# Designing a minibinder for the carbon-monoxide dehydrogenase medium subunit

The target is the medium subunit of carbon-monoxide dehydrogenase from Alphaproteobacteria.

Target sequence: MKPASFEYLRPGTVDEAIAALDHEDAKIIAGGQSLVPMMNFRLVQPERLVDINGIADLGQVTAVDGGVRIGALVRHAQAARDTMLGTAFPIIGEAMRHVAHVAIRNRGTIGGSLSHADPSAEWPLLVSLLDGAIEITGKSGVRTCGTEEFFFSPLMTDLEEDELLTGVVLPSLPDGAGMAFDEVSQRAGDFAVVACGAVVAMDGPCIGSARLALGGLGDTPLRATEVEVALTGATLDDIAGIVADCAVDLEPNDDMHASAGYRRSLAPVLARRVLIRAAERAKGKT

Starting binder sequence: MKEREPSLKIREEDENTVIATASVDGEVVLYQRATVKDNIITSKVRDKDGKVLYSQRFRVTKKNLNIRKLMVKYAKKLLIEVLLYLLR

This is the structural model for those sequences.
Amino acid sequence: MKPASFEYLRPGTVDEAIAALDHEDAKIIAGGQSLVPMMNFRLVQPERLVDINGIADLGQVTAVDGGVRIGALVRHAQAARDTMLGTAFPIIGEAMRHVAHVAIRNRGTIGGSLSHADPSAEWPLLVSLLDGAIEITGKSGVRTCGTEEFFFSPLMTDLEEDELLTGVVLPSLPDGAGMAFDEVSQRAGDFAVVACGAVVAMDGPCIGSARLALGGLGDTPLRATEVEVALTGATLDDIAGIVADCAVDLEPNDDMHASAGYRRSLAPVLARRVLIRAAERAKGKT
Amino acid sequence: MKEREPSLKIREEDENTVIATASVDGEVVLYQRATVKDNIITSKVRDKDGKVLYSQRFRVTKKNLNIRKLMVKYAKKLLIEVLLYLLR
Repeated sequence: MKPASFEYLRPGTVDEAIAALDHEDAKIIAGGQSLVPMMNFRLVQPERLVDINGIADLGQVTAVDGGVRIGALVRHAQAARDTMLGTAFPIIGEAMRHVAHVAIRNRGTIGGSLSHADPSAEWPLLVSLLDGAIEITGKSGVRTCGTEEFFFSPLMTDLEEDELLTGVVLPSLPDGAGMAFDEVSQRAGDFAVVACGAVVAMDGPCIGSARLALGGLGDTPLRATEVEVALTGATLDDIAGIVADCAVDLEPNDDMHASAGYRRSLAPVLARRVLIRAAERAKGKT
Repeated sequence: MKEREPSLKIREEDENTVIATASVDGEVVLYQRATVKDNIITSKVRDKDGKVLYSQRFRVTKKNLNIRKLMVKYAKKLLIEVLLYLLR
């Protein structure tokens, strides 16, 4: 099937891209990993494609005051191998090994993953876990958005049709924090059935602080805040008991990949695994 | 040999209900019913035999949002995702 006829624009700046989105039926193309298959099947037929691949600033990983900025066009494979991200957030490279096949990792972008907002996708979970600020640019300028505001329902985000997701800022973690990611998927390359990520800072033999993010267990990426509070002051031996019921009150999907009951049963297993691994990694740093 | 030709139909049955169907070569292969009550969206996607392939329920908490428009966009996105998964 041949794709439908459309106007193709490749702006060189964000301002030009925003101007190009001032159209009744425009779509952004970045890595093309979702949009191209839809167009090939004629499930979507946009009148205008705005190709943002010509905007060099969006492809960069840069140091900023208090953290690291990741441009929206940074590819999954690029993020996995970036030295700055590997030093500051080794969980990113660990999580990227679960993203799709190698060819998709080379073309798929962080902006595309965040804009798609699948509840079990890796990037929404990582940005939630790492307290990331999502950078959105529109006609009125740049705004930032936290993950609870950005991911407000499945497959939907706070991004408007005339706006462009331009990057994410990840604030620096405390010195010595350890982090870990794990997931269960039905097939290699599929989105996870359940995914978990953790950040742990130790205070002697005890957990000083912990973060736990869950994917595939709710409408959006979830922070397990009651578990995080209960983990403060706990030992590693306490973790299994603290996470045992982390998903009993959650309402994950029933779908062709997994039942809600199965998803709930995986949650404490993965949560314990990533918390212990993150804690052990934090101990190795101290 | 001719490629499979999928298509979508989406209609608002009433102010609280969206019906969406996906067809391949003129035959309906997926049926989705999404409803809203008190800002809670419930959606089921079924195959041609009525088997539930996907079931989801969630609350929309974002302010200043047209829930009806969101439900239409959500239903379209979900149905496309399920359809593309089945066609690969």

All structures and binding outcomes here are computed predictions; none has been measured.

## The helix, strand 5 and the N-terminal loop

The starting design is the first reference for comparison. On its helix, E81 lies against target H116 and hydrogen-bonds to it. What does the substitution E81H do?

The modelled interaction stays about the same. H81 only grazes target H116 and D118, which suggests that the original hydrogen bond contributes little.

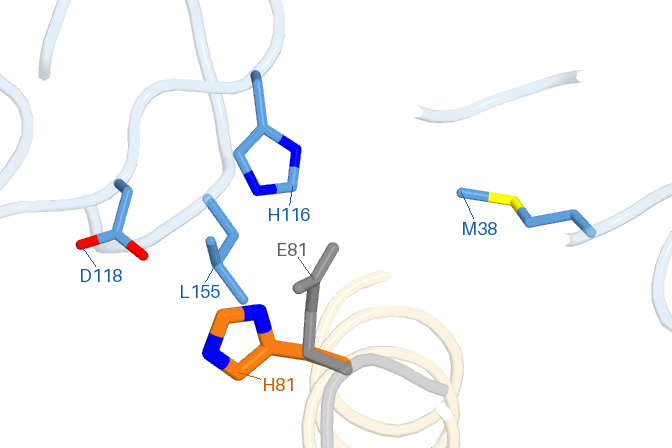
E81H is shown with the old side chain in gray, the new one in orange, and target M38, H116, D118 and L155 in blue. Only one of the repeated predictions is pictured each time, with dashes for its possible hydrogen bonds; the discussion ignores those that don't recur across predictions.

Binder K73, also on the helix, rests against target M156. What happens when K73E reverses its charge?

There is no appreciable change in the modelled interaction. E73 still meets M156, probably because both side chains have methylene groups that can lie against methionine.

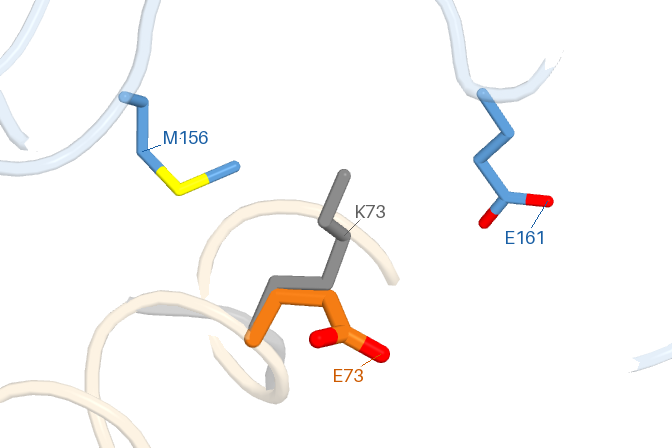
K73E is shown beside target M156 and E161.

On binder strand 5, F58 contacts target S153, P154 and D219. How does F58L compare with the reference?

The modelled interaction gets weaker, so F58 stays. Leucine reaches only S153. It is also hydrophobic, but apparently cannot span this loop surface as a flat ring does, and aromatic rings often sit well against proline.

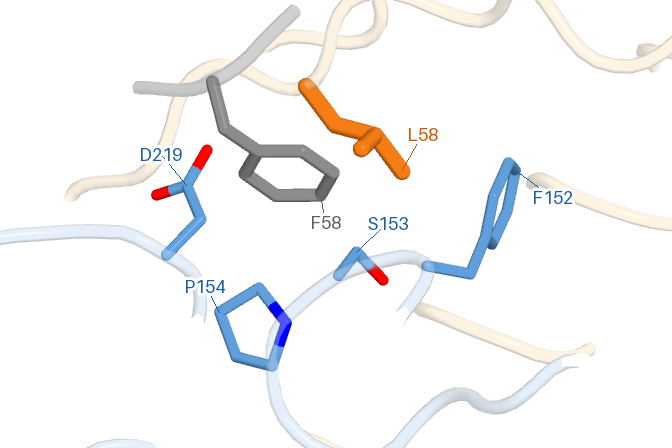
F58L is shown with target F152, S153, P154 and D219.

In the binder's N-terminal loop, E3 hydrogen-bonds to the backbone of target M1. What follows from shortening it with E3D?

The modelled interaction holds steady, and the reference is kept. D3 has no lasting target contact, while binder L78 gains one with target L155. The bond to M1 seems dispensable, perhaps because chain ends tend to be mobile.

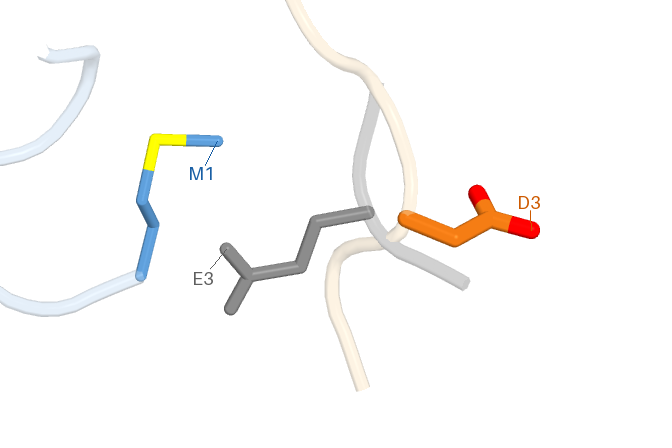
E3D is shown with target M1.

Along the binder helix, K73 touches target M156, and K77 lies against target L155 and hydrogen-bonds to its backbone. In the loop beyond, binder R88 forms a salt bridge with target D190, close to the like-charged target R187. What do K73R, K77Y and R88F do together?

They make the modelled interaction far weaker and are dropped. The binder can no longer be placed reliably on the target, leaving no new contacts to interpret. Trading charged, hydrogen-bonding groups for bulky rings may be responsible, but no single substitution can be blamed.

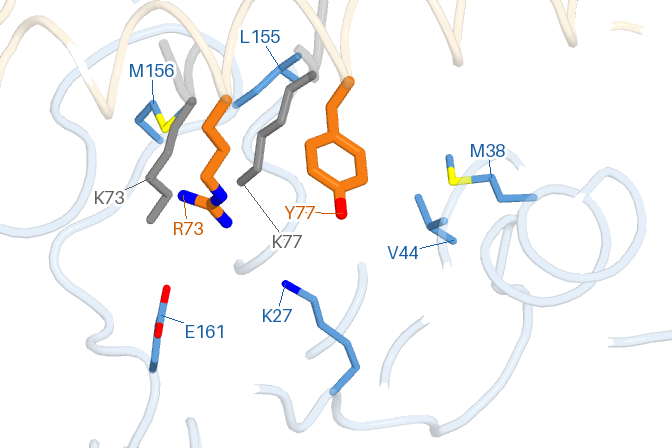
K77Y and K73R are shown with target K27, M38, V44, L155, M156 and E161.

## The surfaces around target F152 and F41

Binder E5 touches target M1, binder loop residue T61 has no consistent partner, and L70 on the binder helix sits against target F152 and M156. How does a trial of E5D, T61R and L70F turn out?

The modelled interaction gets stronger, and this design becomes the reference. D5 lets go of M1, R61 forms a salt bridge with target D219, and F70 reaches target S153 as well as F152 and M156. Elsewhere, binder K62 pairs with target E160, binder L78 meets target L155, and binder Y85 hydrogen-bonds to target R187. Broader coverage of the target loop and added charge pairing could both help, though this trial cannot separate them.

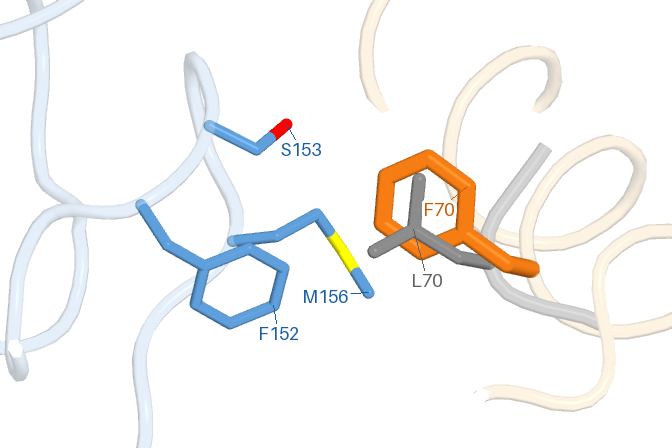
L70F is shown with target F152, S153 and M156.

P6, on binder strand 1, lies against target F41 and L43. What is the effect of P6Y?

Little changes in the modelled interaction, and P6 is retained. Tyrosine keeps F41 but loses L43, so the larger ring appears to offer this hydrophobic patch no net benefit.

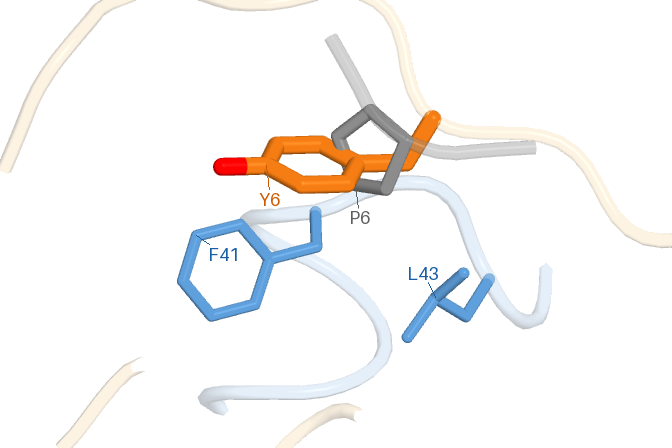
P6Y is shown beside target F41 and L43.

On binder strand 5, Q56 touches target P154 and hydrogen-bonds to target N253. On the binder helix, E81 bonds to target H116 near the like-charged D118, and L83 touches target L43. What results from Q56L, E81M and L83Y?

The modelled interaction weakens, and the reference stands. L56 touches N253 but loses the hydrogen bond and P154, M81 turns to target L155, and Y83 keeps L43. Binder D5 gains a salt bridge with target R42, while binder K77 trades its contact with target M156 for a hydrogen bond to the H116 backbone. Losing the glutamine amide is a plausible cost, though its effect is not isolated.

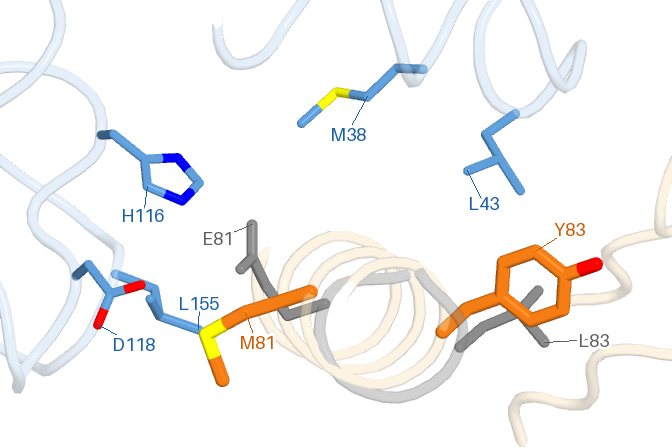
E81M and L83Y are shown with target M38, L43, H116, D118 and L155.

Binder S55, on strand 5, touches target D254 and pairs with it backbone to backbone. Binder loop residue K62 lies against target F152 and forms salt bridges with D158 and E160, while binder F70 covers target F152, S153 and M156. How do S55K, K62N and F70L fare together?

A far weaker modelled interaction results, and none is kept. K55 preserves the backbone bond, but N62 merely brushes D158 and L70 holds only M156. Contacts also shift around target M38 to R42, with both gains and losses, and binder K77 leaves M156. A likely explanation is that positions 62 and 70 both release F152 just as the lysine's salt bridges disappear.

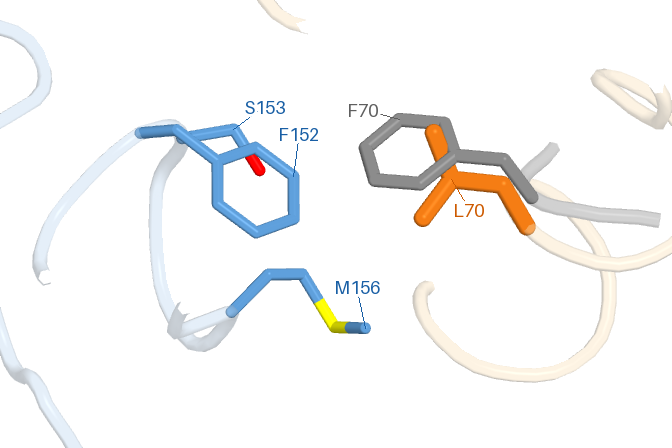
F70L is shown with target F152, S153 and M156.

## The helix and its neighbours, from target H116 to M256

Binder E81 hydrogen-bonds to target H116, with its negative charge close to target D118. What does E81R do?

The modelled interaction is essentially unchanged, so E81 remains. R81 forms a salt bridge with D118 and touches target L155, but the H116 bond is gone, as is the bond from binder Y85 to target R187. These changes may cancel, or, as E81H also suggests, the position may be tolerant.

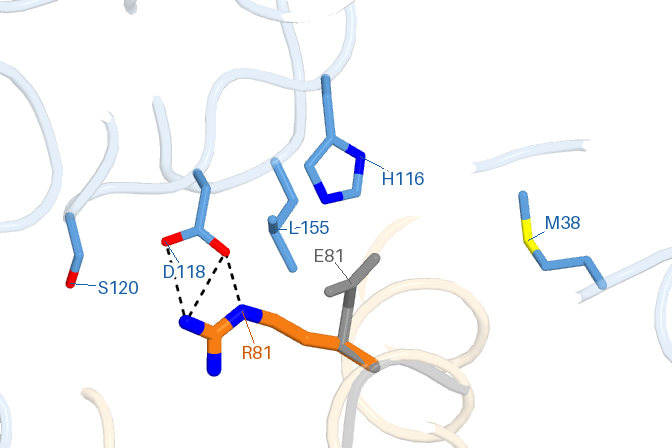
E81R is shown with target M38, H116, D118, S120 and L155.

Binder P6 touches target F41 and L43, and binder K73 meets target M156 and now pairs with E161. On the binder helix, V82 only just reaches target M256. What comes of P6L, K73E and V82F?

The modelled interaction comes out level with the reference, which is kept. L6 retains both partners, E73 keeps M156 without the salt bridge, and F82 settles against M256. Elsewhere, binder Q56, L84 and Y85 lose contacts with target P154, L43 and R187, respectively. Any gain from the ring may be offset by these losses.

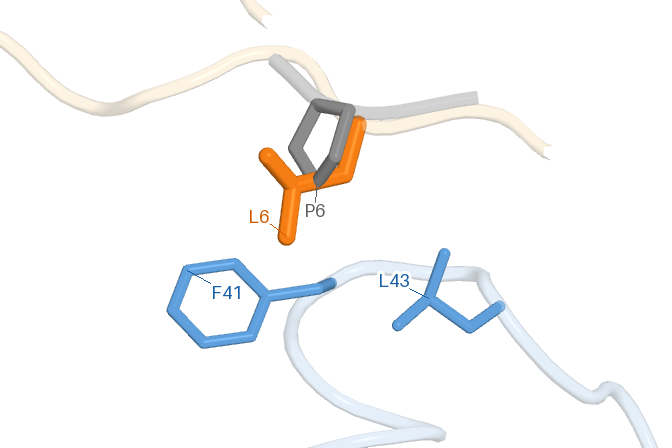
P6L is shown beside target F41 and L43.

Y54 on binder strand 5 touches target D255. On the binder helix, F70 covers target F152, S153 and M156, and L87 touches target F41. How does the design respond to Y54F, F70L and L87I?

Its modelled interaction gets weaker, and the substitutions are discarded. F54 keeps D255 and adds target N253, I87 keeps F41, and L70 loses S153. The smaller side chain at 70 is the likeliest cause, consistent with the earlier trials there, although it has not been changed alone.

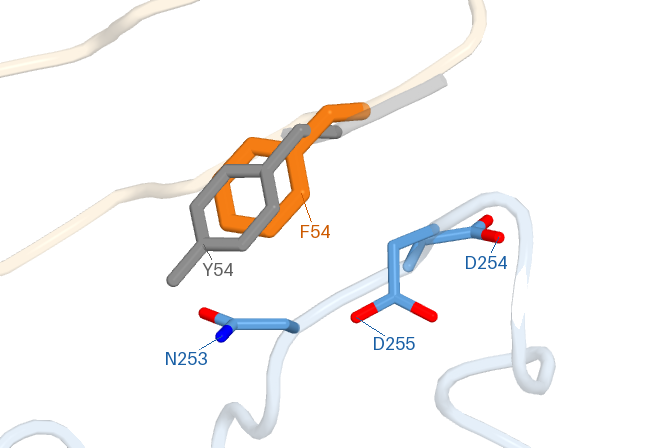
Y54F is shown with target N253, D254 and D255.

Binder loop residue R61 forms a salt bridge with target D219. What happens with R61K, which preserves the charge?

The modelled interaction remains much as it was, and R61 stays. K61 finds no stable partner, suggesting that this salt bridge is not essential to the earlier gain.

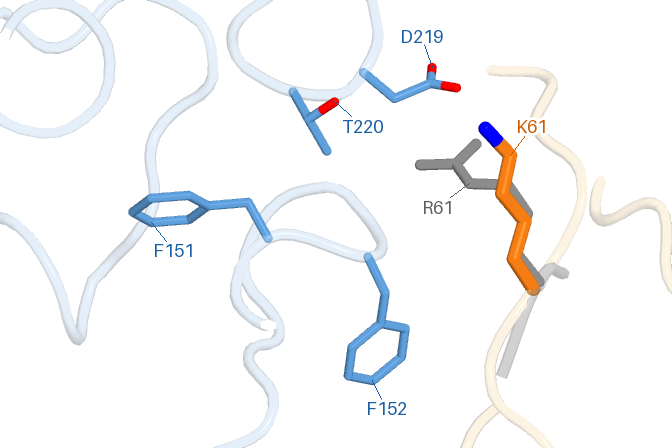
R61K is shown with target F151, F152, D219 and T220.

Binder V82 makes only glancing contact with target M256. What does V82Y do on its own?

It strengthens the modelled interaction and is carried into the new reference. Y82 lies against M256, while binder Q56 loses target P154. A ring reaches farther than valine and probably suits methionine's polarizable sulfur. F82 also reached M256, without a net gain, and the contacts do not settle whether its accompanying substitutions or its missing hydroxyl explain the difference.

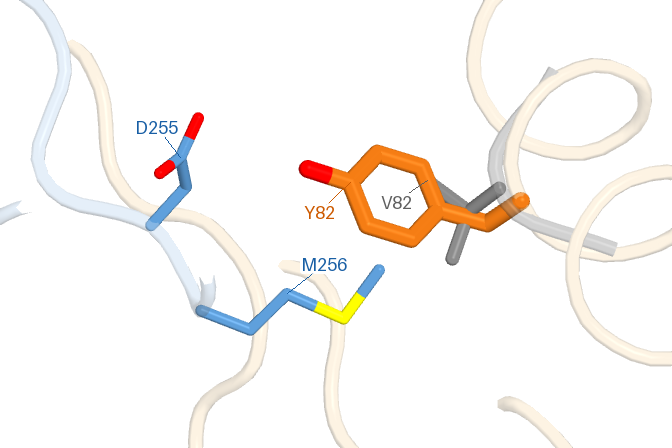
V82Y is shown beside target D255 and M256.

On the binder helix, I80 rests against target M38. What changes with I80L?

The modelled interaction neither gains nor loses appreciably, so I80 is kept. L80 touches target M38 and L43, and binder L84 also reaches M38. Either isomer seems adequate for this nonpolar patch.

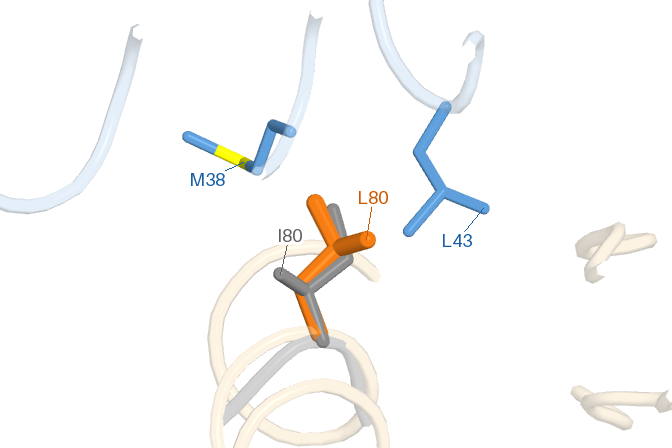
I80L is shown with target M38 and L43.

Binder F58 spans target S153, P154 and D219. On the binder helix, L78 touches target L155, and Y85 lies against target M256 and H257. What is the outcome of F58Y, L78M and Y85Q?

The modelled interaction becomes far weaker, leaving the reference in place. Y58 and M78 keep the same partners, but Q85 makes no sustained contact, and binder F70 loses target S153. Removing the ring from M256 and H257 is a plausible cause, though the added hydroxyl at 58 or the more flexible methionine could contribute.

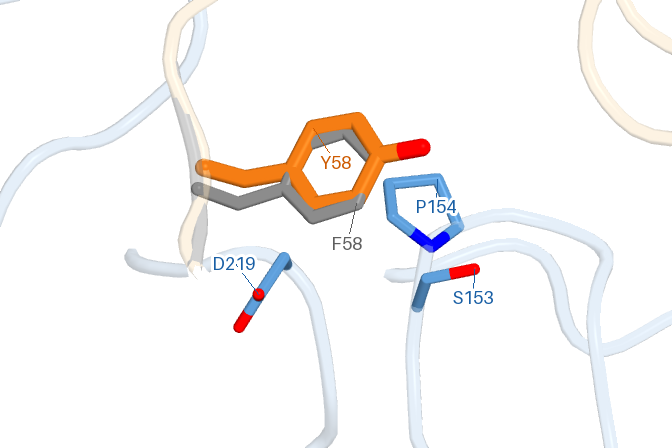
F58Y is shown with target S153, P154 and D219.

## The whole interface

The best design carries E5D, T61R, L70F and V82Y. Its modelled interaction is far stronger than the starting design's, and its interface is predicted with confidence.

Final binder sequence: MKERDPSLKIREEDENTVIATASVDGEVVLYQRATVKDNIITSKVRDKDGKVLYSQRFRVRKKNLNIRKFMVKYAKKLLIEYLLYLLR

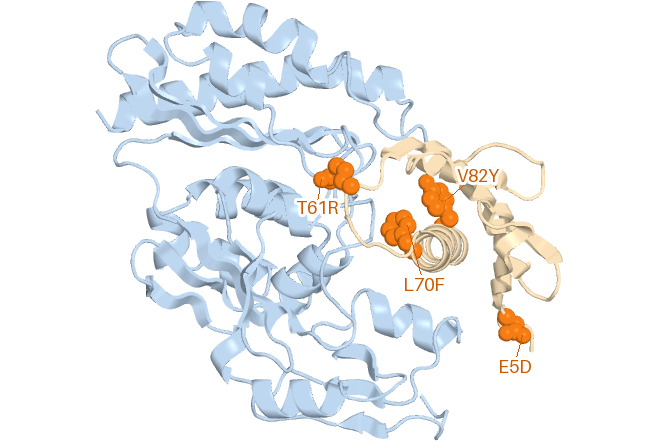
The final complex is shown with the target in pale blue, the binder in pale orange, and the side chains that differ from the start as orange spheres.

The predictions favor aromatic side chains against the target's loops. Single substitutions support binder F58 against target S153, P154 and D219, and binder Y82 against target M256. Combined substitutions point, less certainly, to binder F70 against target F152, S153 and M156, and binder Y85 against target M256 and H257.

Around these rings, the favored design pairs the backbone of binder L53 and S55 with target M256 and D254. It keeps a lysine at binder 62 for target D158 and E160, another at 77 for the backbone of target L155, and a glutamine at 56 beside target N253. Nonpolar binder P6, I80, L83, L84 and L87 cover the target patch formed by P37, M38, F41 and L43.

Binder positions 3, 6, 61, 73, 80 and 81 tolerate the single substitutions tried, with no predicted gain. The predictions argue against leucine at 58, and against combinations that remove the rings at 70 or 85, give up the charge at 62, put bulky rings at 77 and 88, or make 56 and 81 nonpolar while enlarging 83.